Student: The target is a holin protein from unclassified Caudoviricetes: MQMGEQQLITLIVAMFASTGFWAFVRTIYEHRCEKKKEEKHKVSYELVNDLRKALLGVMHTMIFSLGTDYVRQGTLTLEEYDNFMSLYEPYEKLGGNGTGKKLKNEIEKIQVTDAQTNT
The starting minibinder is: RRRRRRRRRAIILPERQLRKLERIAEMAEQIAEDPEVPEEVAEEAEELFEYTRRFIRVLRRQMRE

Modelled complex:
């Protein structure tokens, strides 16, 4: 019983962005290449921008899902903390922000345990 | 003992979303290597490709655990 309605809504958005995005991107790219070379440049800027938005949306979905599970868990192992931060880094570098930043701040406050049962 | 059984971090990742990231990375790579796009577009697409692959690598590491 892992995910909630937020994950479902997020998956629906990601599925839309992925499936429709592929078909949409291909159609736009092919159609605009036939027009004019100068318009090809404008379309290519729009294509990359749309790809960035779709990518950030998918990343946000995954980071938010993982982060809320970790916050609910209340403690993290060092490995879990490193995993979240390693996912967050590329998201942040690509310009992701907003609610993901608030979630990152919450993760930074969680007590990290390092499995003190070993040596 | 309390409550560990609820799997501390569900094995998470829907493979469907991982495949979508992989396809996004492929598209970014194709744009970055297309000689007919402006250099600025190719550079941005290369950036998307690089960070998407890094994100995927971390996700796959988690799936192994």
């Amino acid at each position: 019983m892992q995910m909630g309605e937020q994950q479902l809504i997020t998956l629906i958005v990601a599925m839309f962005a992925s499936t429709g995005f592929w078909a949409f991107v291909r159609t736009i790219y092919e159609h605009r290449c036939e027009k004019k070379k100068e318009e090809k440049h404008k379309v290519s800027y729009e294509l990359v921008n749309d790809l960035r938005k779709a990518l950030l949306g998918v990343m946000h979905t995954m980071i938010f899902s993982l982060g809320t599970d970790y916050v609910r868990q209340g403690t993290l192992t060092l490995e879990e903390y490193d995993n979240f931060m390693s996912l967050y880094e590329p998201y942040e570098k690509l310009g992701g922000n907003g609610t993901g930043k608030k979630l990152k701040n919450e993760i930074e406050k969680i007590q990290v345990t390092d499995a003190q049962t070993n040596t | 003992r309390r409550r560990r059984r609820r799997r501390r971090r569900a094995i998470i990742l829907p493979e469907r979303q991982l495949r979508k990231l992989e396809r996004i990375a492929e598209m970014a790579e194709q744009i970055a290597e297309d000689p007919e796009v402006p250099e600025e577009v190719a550079e941005e697409a290369e950036e998307l490709f690089e960070y998407t692959r890094r994100f995927i690598r971390v996700l796959r590491r988690q799936m192994r655990e």

Tutor: All structures and binding effects here are evaluated in silico, not measured.

Student: What does K20L do in the binder's first helix?

Tutor: Predicted affinity holds steady. The lysine only grazes target M15 and S18, whereas leucine rests against target V58. That hydrophobic pairing brings no clear benefit, so the starting design remains the baseline.

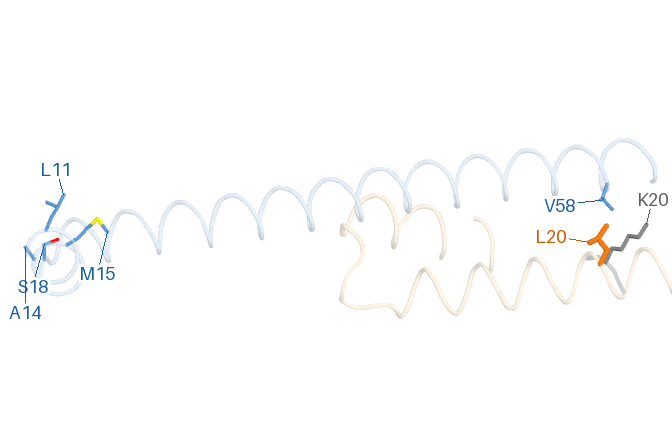
K20L near target M15, S18 and V58, with the old side chain gray, the new one orange and target residues blue. Each close-up shows one of several predicted models, with close polar atoms joined by dashes; the text counts only contacts that most of the models share.

Student: How about A28F with E50G?

Tutor: This mutant is expected to be a weaker binder. In helix 1, phenylalanine presses on target L51, which alanine hardly reaches. But the pose shifts, binder I24 and V41 lose target L51 and V48 respectively, and binder E47 loses its salt bridge to target R52. Position 50 has no steady contact either way, though glycine could destabilize helix 2. Either edit may be responsible.

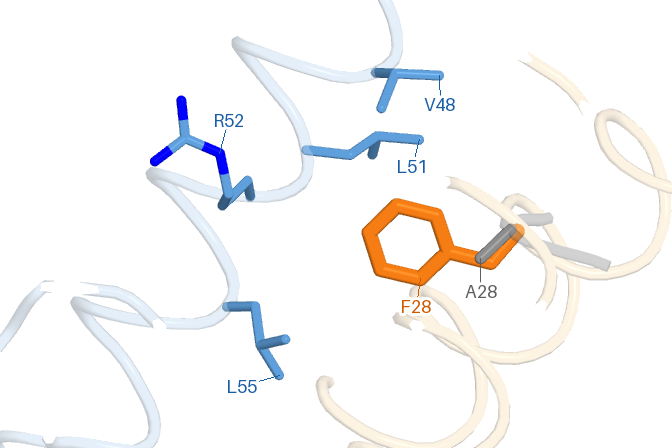
A28F beside target V48, L51, R52 and L55.

Student: And R6D, in the binder's N-terminal loop?

Tutor: It is predicted to bind about as tightly as the baseline. Neither side chain holds a steady target contact, which may be why reversing the charge matters little.

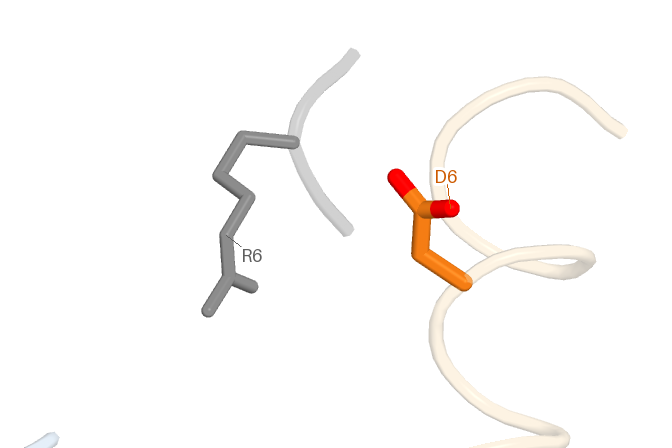
R6D, with the old binder overlaid on the new pose and no target residue close enough to draw.

Student: What if A28F is paired with Q62V?

Tutor: Predicted affinity is essentially unchanged. Near the end of helix 2, valine lies against target N83, as glutamine does. Binder F28 again meets target L51, while binder I24 loses that contact and binder E47 loses target R52 and L94. The ring seems to trade away existing contacts.

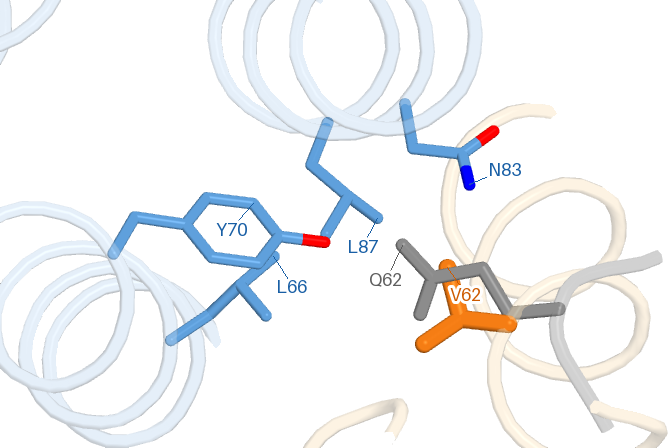
Q62V among target L66, Y70, N83 and L87.

Student: And A28F with V58T?

Tutor: That pair underperforms in silico. Binder F28 brings the same exchange of contacts. In helix 2, threonine keeps valine's contacts with target S86 and L87, but a hydroxyl may suit the leucine less than a methyl does. The two effects can't be separated, and the baseline stays.

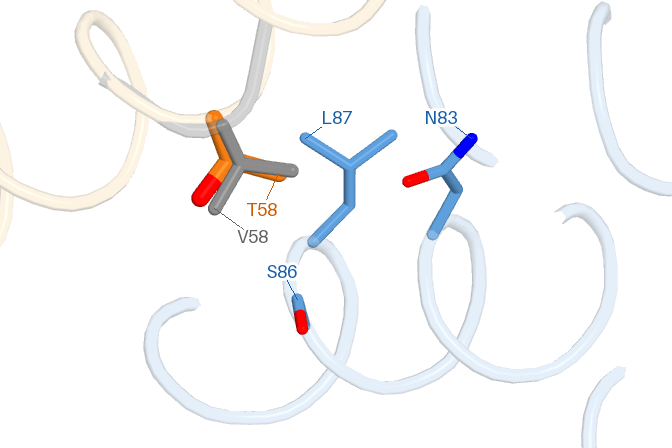
V58T next to target N83, S86 and L87.

Student: What happens with R9Y and E40D?

Tutor: The mutant is predicted to bind more weakly. In the N-terminal loop, tyrosine keeps arginine's contact with target Y70, adds target E80 and makes a backbone hydrogen bond to target Q73. In helix 2, the shorter aspartate swaps a faint contact with target Y45 for a hydrogen bond to target H41. However, binder V37 loses target S44, and binder V41 and E44 lose target V48. That lost packing may outweigh the new bonds.

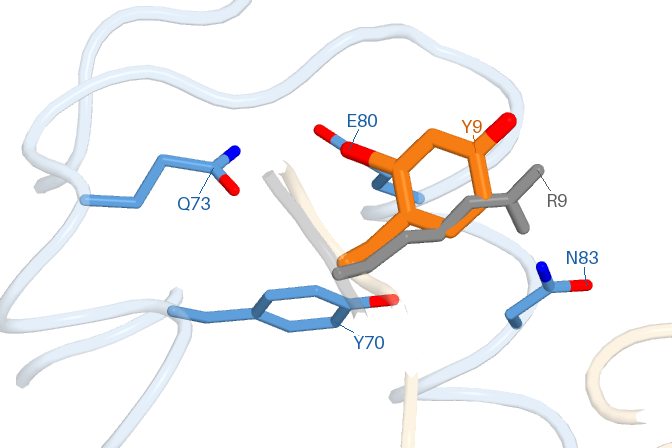
R9Y near target Y70, Q73, E80 and N83.

Student: What about D34F with R54L?

Tutor: Predicted affinity falls sharply. In the loop between the helices, aspartate brushes target Y29, while phenylalanine finds no steady partner. In helix 2, leucine gives up arginine's salt bridge to target E89 and leans on target P90. The pose shifts, taking binder I24 off target L51 and binder V37 off target S44. An unpartnered ring and a lost charge pair are both plausible causes.

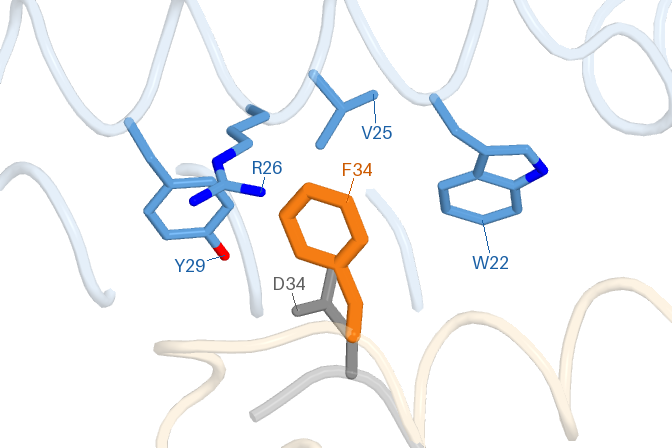
D34F near target W22, V25, R26 and Y29, with the old binder overlaid on the new pose.

Student: How does Q62V fare alone?

Tutor: It outperforms the starting design in silico and becomes the baseline. Both side chains touch target N83, so the contacts don't explain the gain. A compact nonpolar group may simply fit better there. In hindsight, A28F probably cancels this benefit when the two are combined.

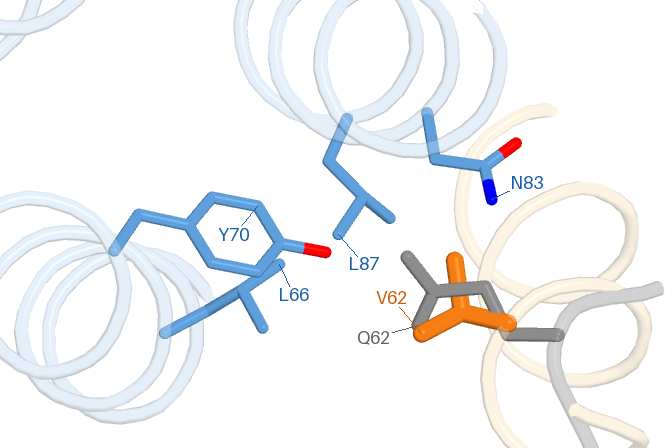
Q62V with target L66, Y70, N83 and L87.

Student: From that baseline, what do I31L and A45Y do?

Tutor: Together they are expected to make a weaker binder. In helix 1, isoleucine sits against target L47 and V48, but leucine only skims target R32. In helix 2, tyrosine fills space by target V48 and L51, where alanine hardly touches V48. Binder M27, V37 and P38 lose target L51, S44 and Y45 respectively, so the ring may be crowding its neighbors, though either edit could contribute.

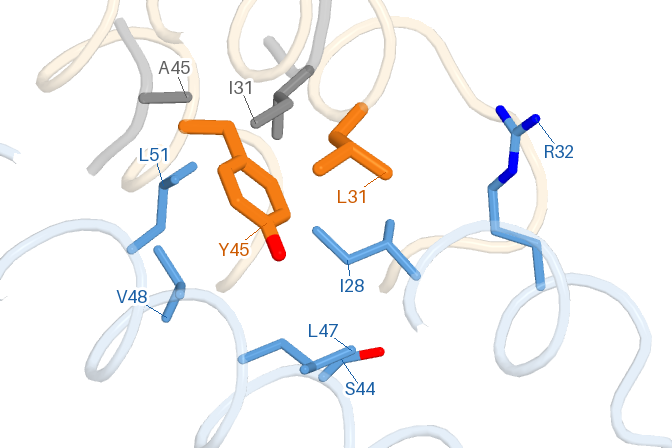
I31L and A45Y around target I28, R32, S44, L47, V48 and L51.

Student: And P38Q with V41Y?

Tutor: This mutant is predicted to bind far more weakly. Both new side chains hydrogen-bond to target H41, but the loop loses proline's packing on target Y45, and tyrosine, early in helix 2, lacks valine's contact with target V48. Binder I24, V37 and E40 also lose contacts. I infer that this patch prefers compact packing to added hydrogen bonds.

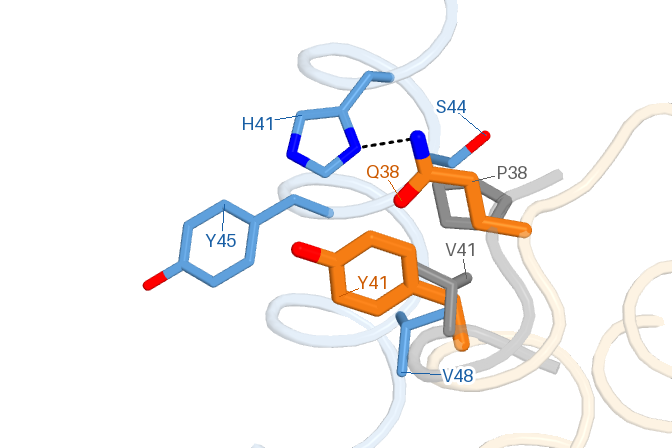
P38Q and V41Y facing target H41, S44, Y45 and V48.

Student: What about E47D and L48Y, in the middle of helix 2?

Tutor: Predicted affinity falls. Aspartate, apparently too short, loses glutamate's salt bridge to target R52 and its contact with target L94. Tyrosine keeps target R52 and L94 but exchanges leucine's contact with target L51 for target V48. The salt bridges from binder E44 to target R52 and binder R61 to target D82 also disappear. Neither edit can be singled out.

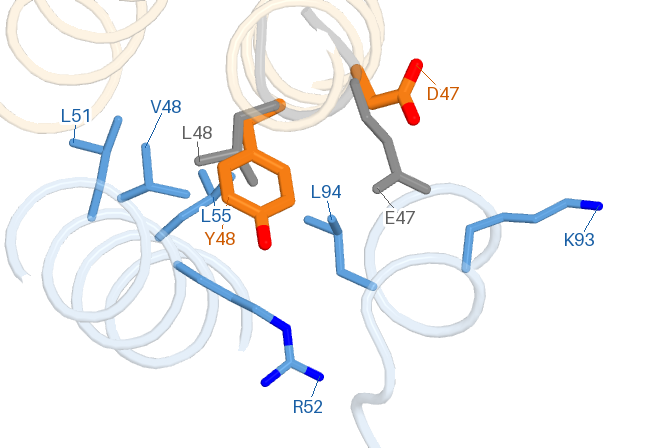
E47D and L48Y among target V48, L51, R52, L55, K93 and L94.

Student: What does L21V do in helix 1?

Tutor: It underperforms the baseline in silico. Both residues touch target V58, and the only loss is remote, between binder E47 and target L94. Valine is shorter and less comfortable in a helix, which could explain what the local contacts don't.

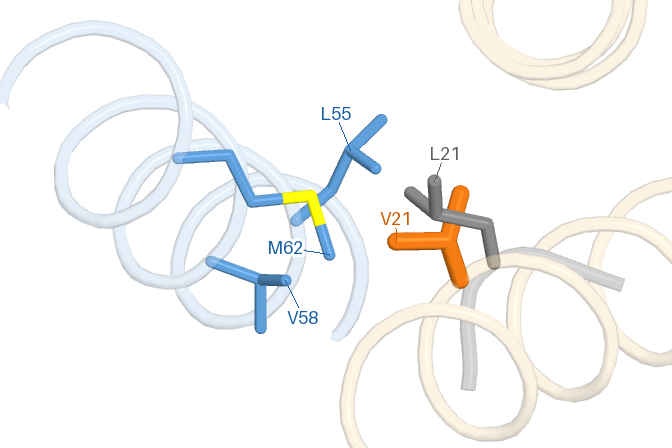
L21V beside target L55, V58 and M62.

Student: And I31F?

Tutor: It is expected to be a weaker binder. Phenylalanine retains isoleucine's partners, target L47 and V48, but binder V37 leaves target S44 and binder E44 stops packing against target R52. With the leucine mutant also faring worse, isoleucine's particular shape seems to matter more than hydrophobicity alone.

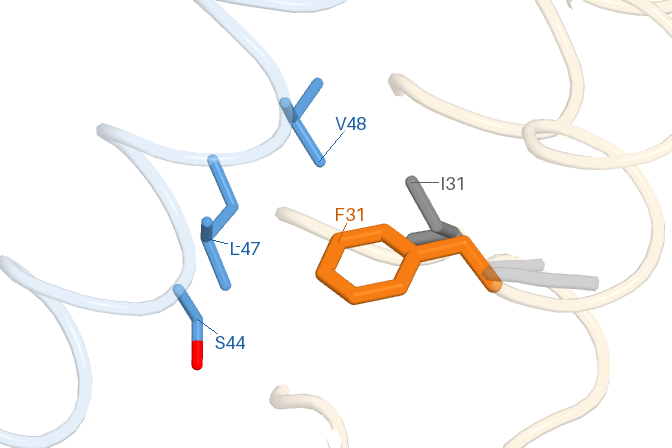
I31F against target S44, L47 and V48.

Student: How about Q17E, early in helix 1?

Tutor: Predicted affinity stays level, so it isn't kept. Glutamate still touches target M62, though it lacks glutamine's contact with target V58. The position appears to tolerate a charge.

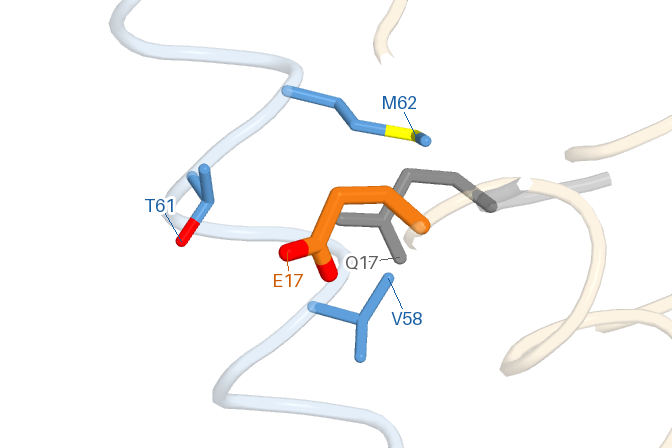
Q17E near target V58, T61 and M62.

Student: What do T52A and E65Q do together?

Tutor: This mutant is predicted to bind more tightly and becomes the baseline. Alanine keeps threonine's contact with target L55, removes a hydroxyl from that nonpolar spot and should favor helix 2. At the C-terminus, glutamate lies near the like-charged target E79, whereas glutamine removes that repulsion and hydrogen-bonds to target N83. Either edit or both could supply the gain.

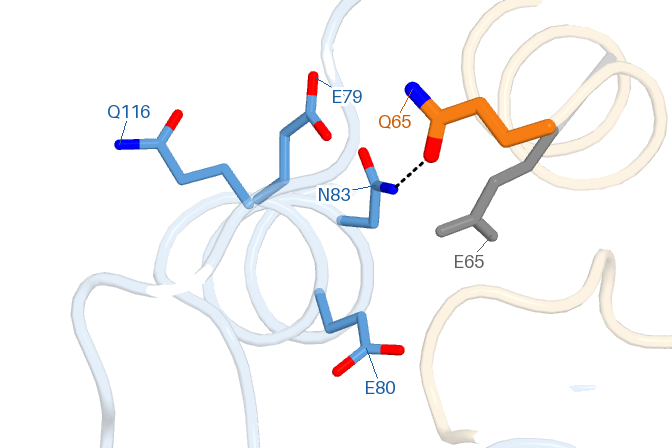
E65Q near target E79, E80, N83 and Q116.

Student: And E36R, in the connecting loop?

Tutor: It performs about the same in silico, so the baseline stays. A salt bridge with target K40 gives way to neighboring positive charges, and binder I24 and R61 lose target L51 and D82 respectively. The contacts don't explain why this costs so little, though flexible side chains may soften the repulsion.

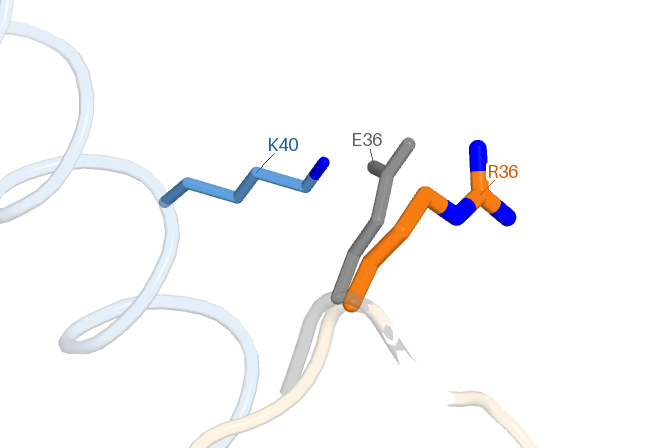
E36R beside target K40.

Student: Which design comes out best overall?

Tutor: The one carrying T52A, Q62V and E65Q, which is predicted to bind more tightly than the start, with a confidently modelled interface: RRRRRRRRRAIILPERQLRKLERIAEMAEQIAEDPEVPEEVAEEAEELFEYARRFIRVLRRVMRQ

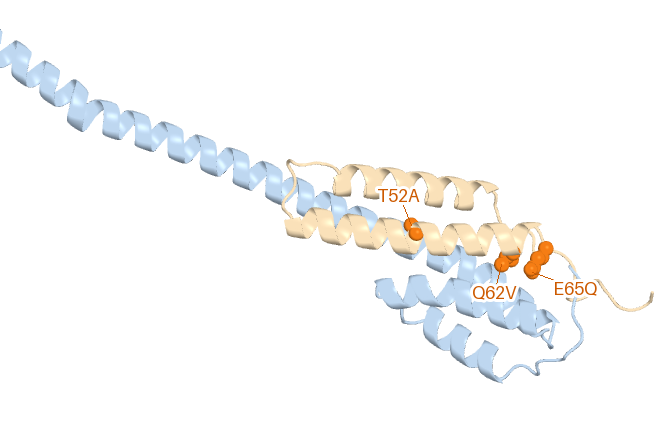
The final complex, with the target pale blue, the binder pale orange and the changed side chains as orange spheres.

Student: So what does this target want from a binder?

Tutor: The predictions favor closely fitted aliphatic side chains along its hydrophobic stretch from L47 to M62: binder L21, I24, I31, V41 and L48, with alanines at 28, 45 and 52. Binder F55 nestles among target M59, M62, I63, L87 and P90, and binder Y51 covers target P90, K93 and L94, though neither aromatic is varied here.

They also favor keeping the long acids, binder E44 and E47, opposite target R52, and binder P38 against target H41 and Y45. Around target N83 and L87, they favor valines at binder positions 58 and 62, and probably a neutral amide at 65, near target E79.

They argue against extra aromatic bulk at binder positions 28, 31, 41, 45 and 48, although only 31 is changed in isolation. Above all, they disfavor gaining a local contact at the expense of packing elsewhere.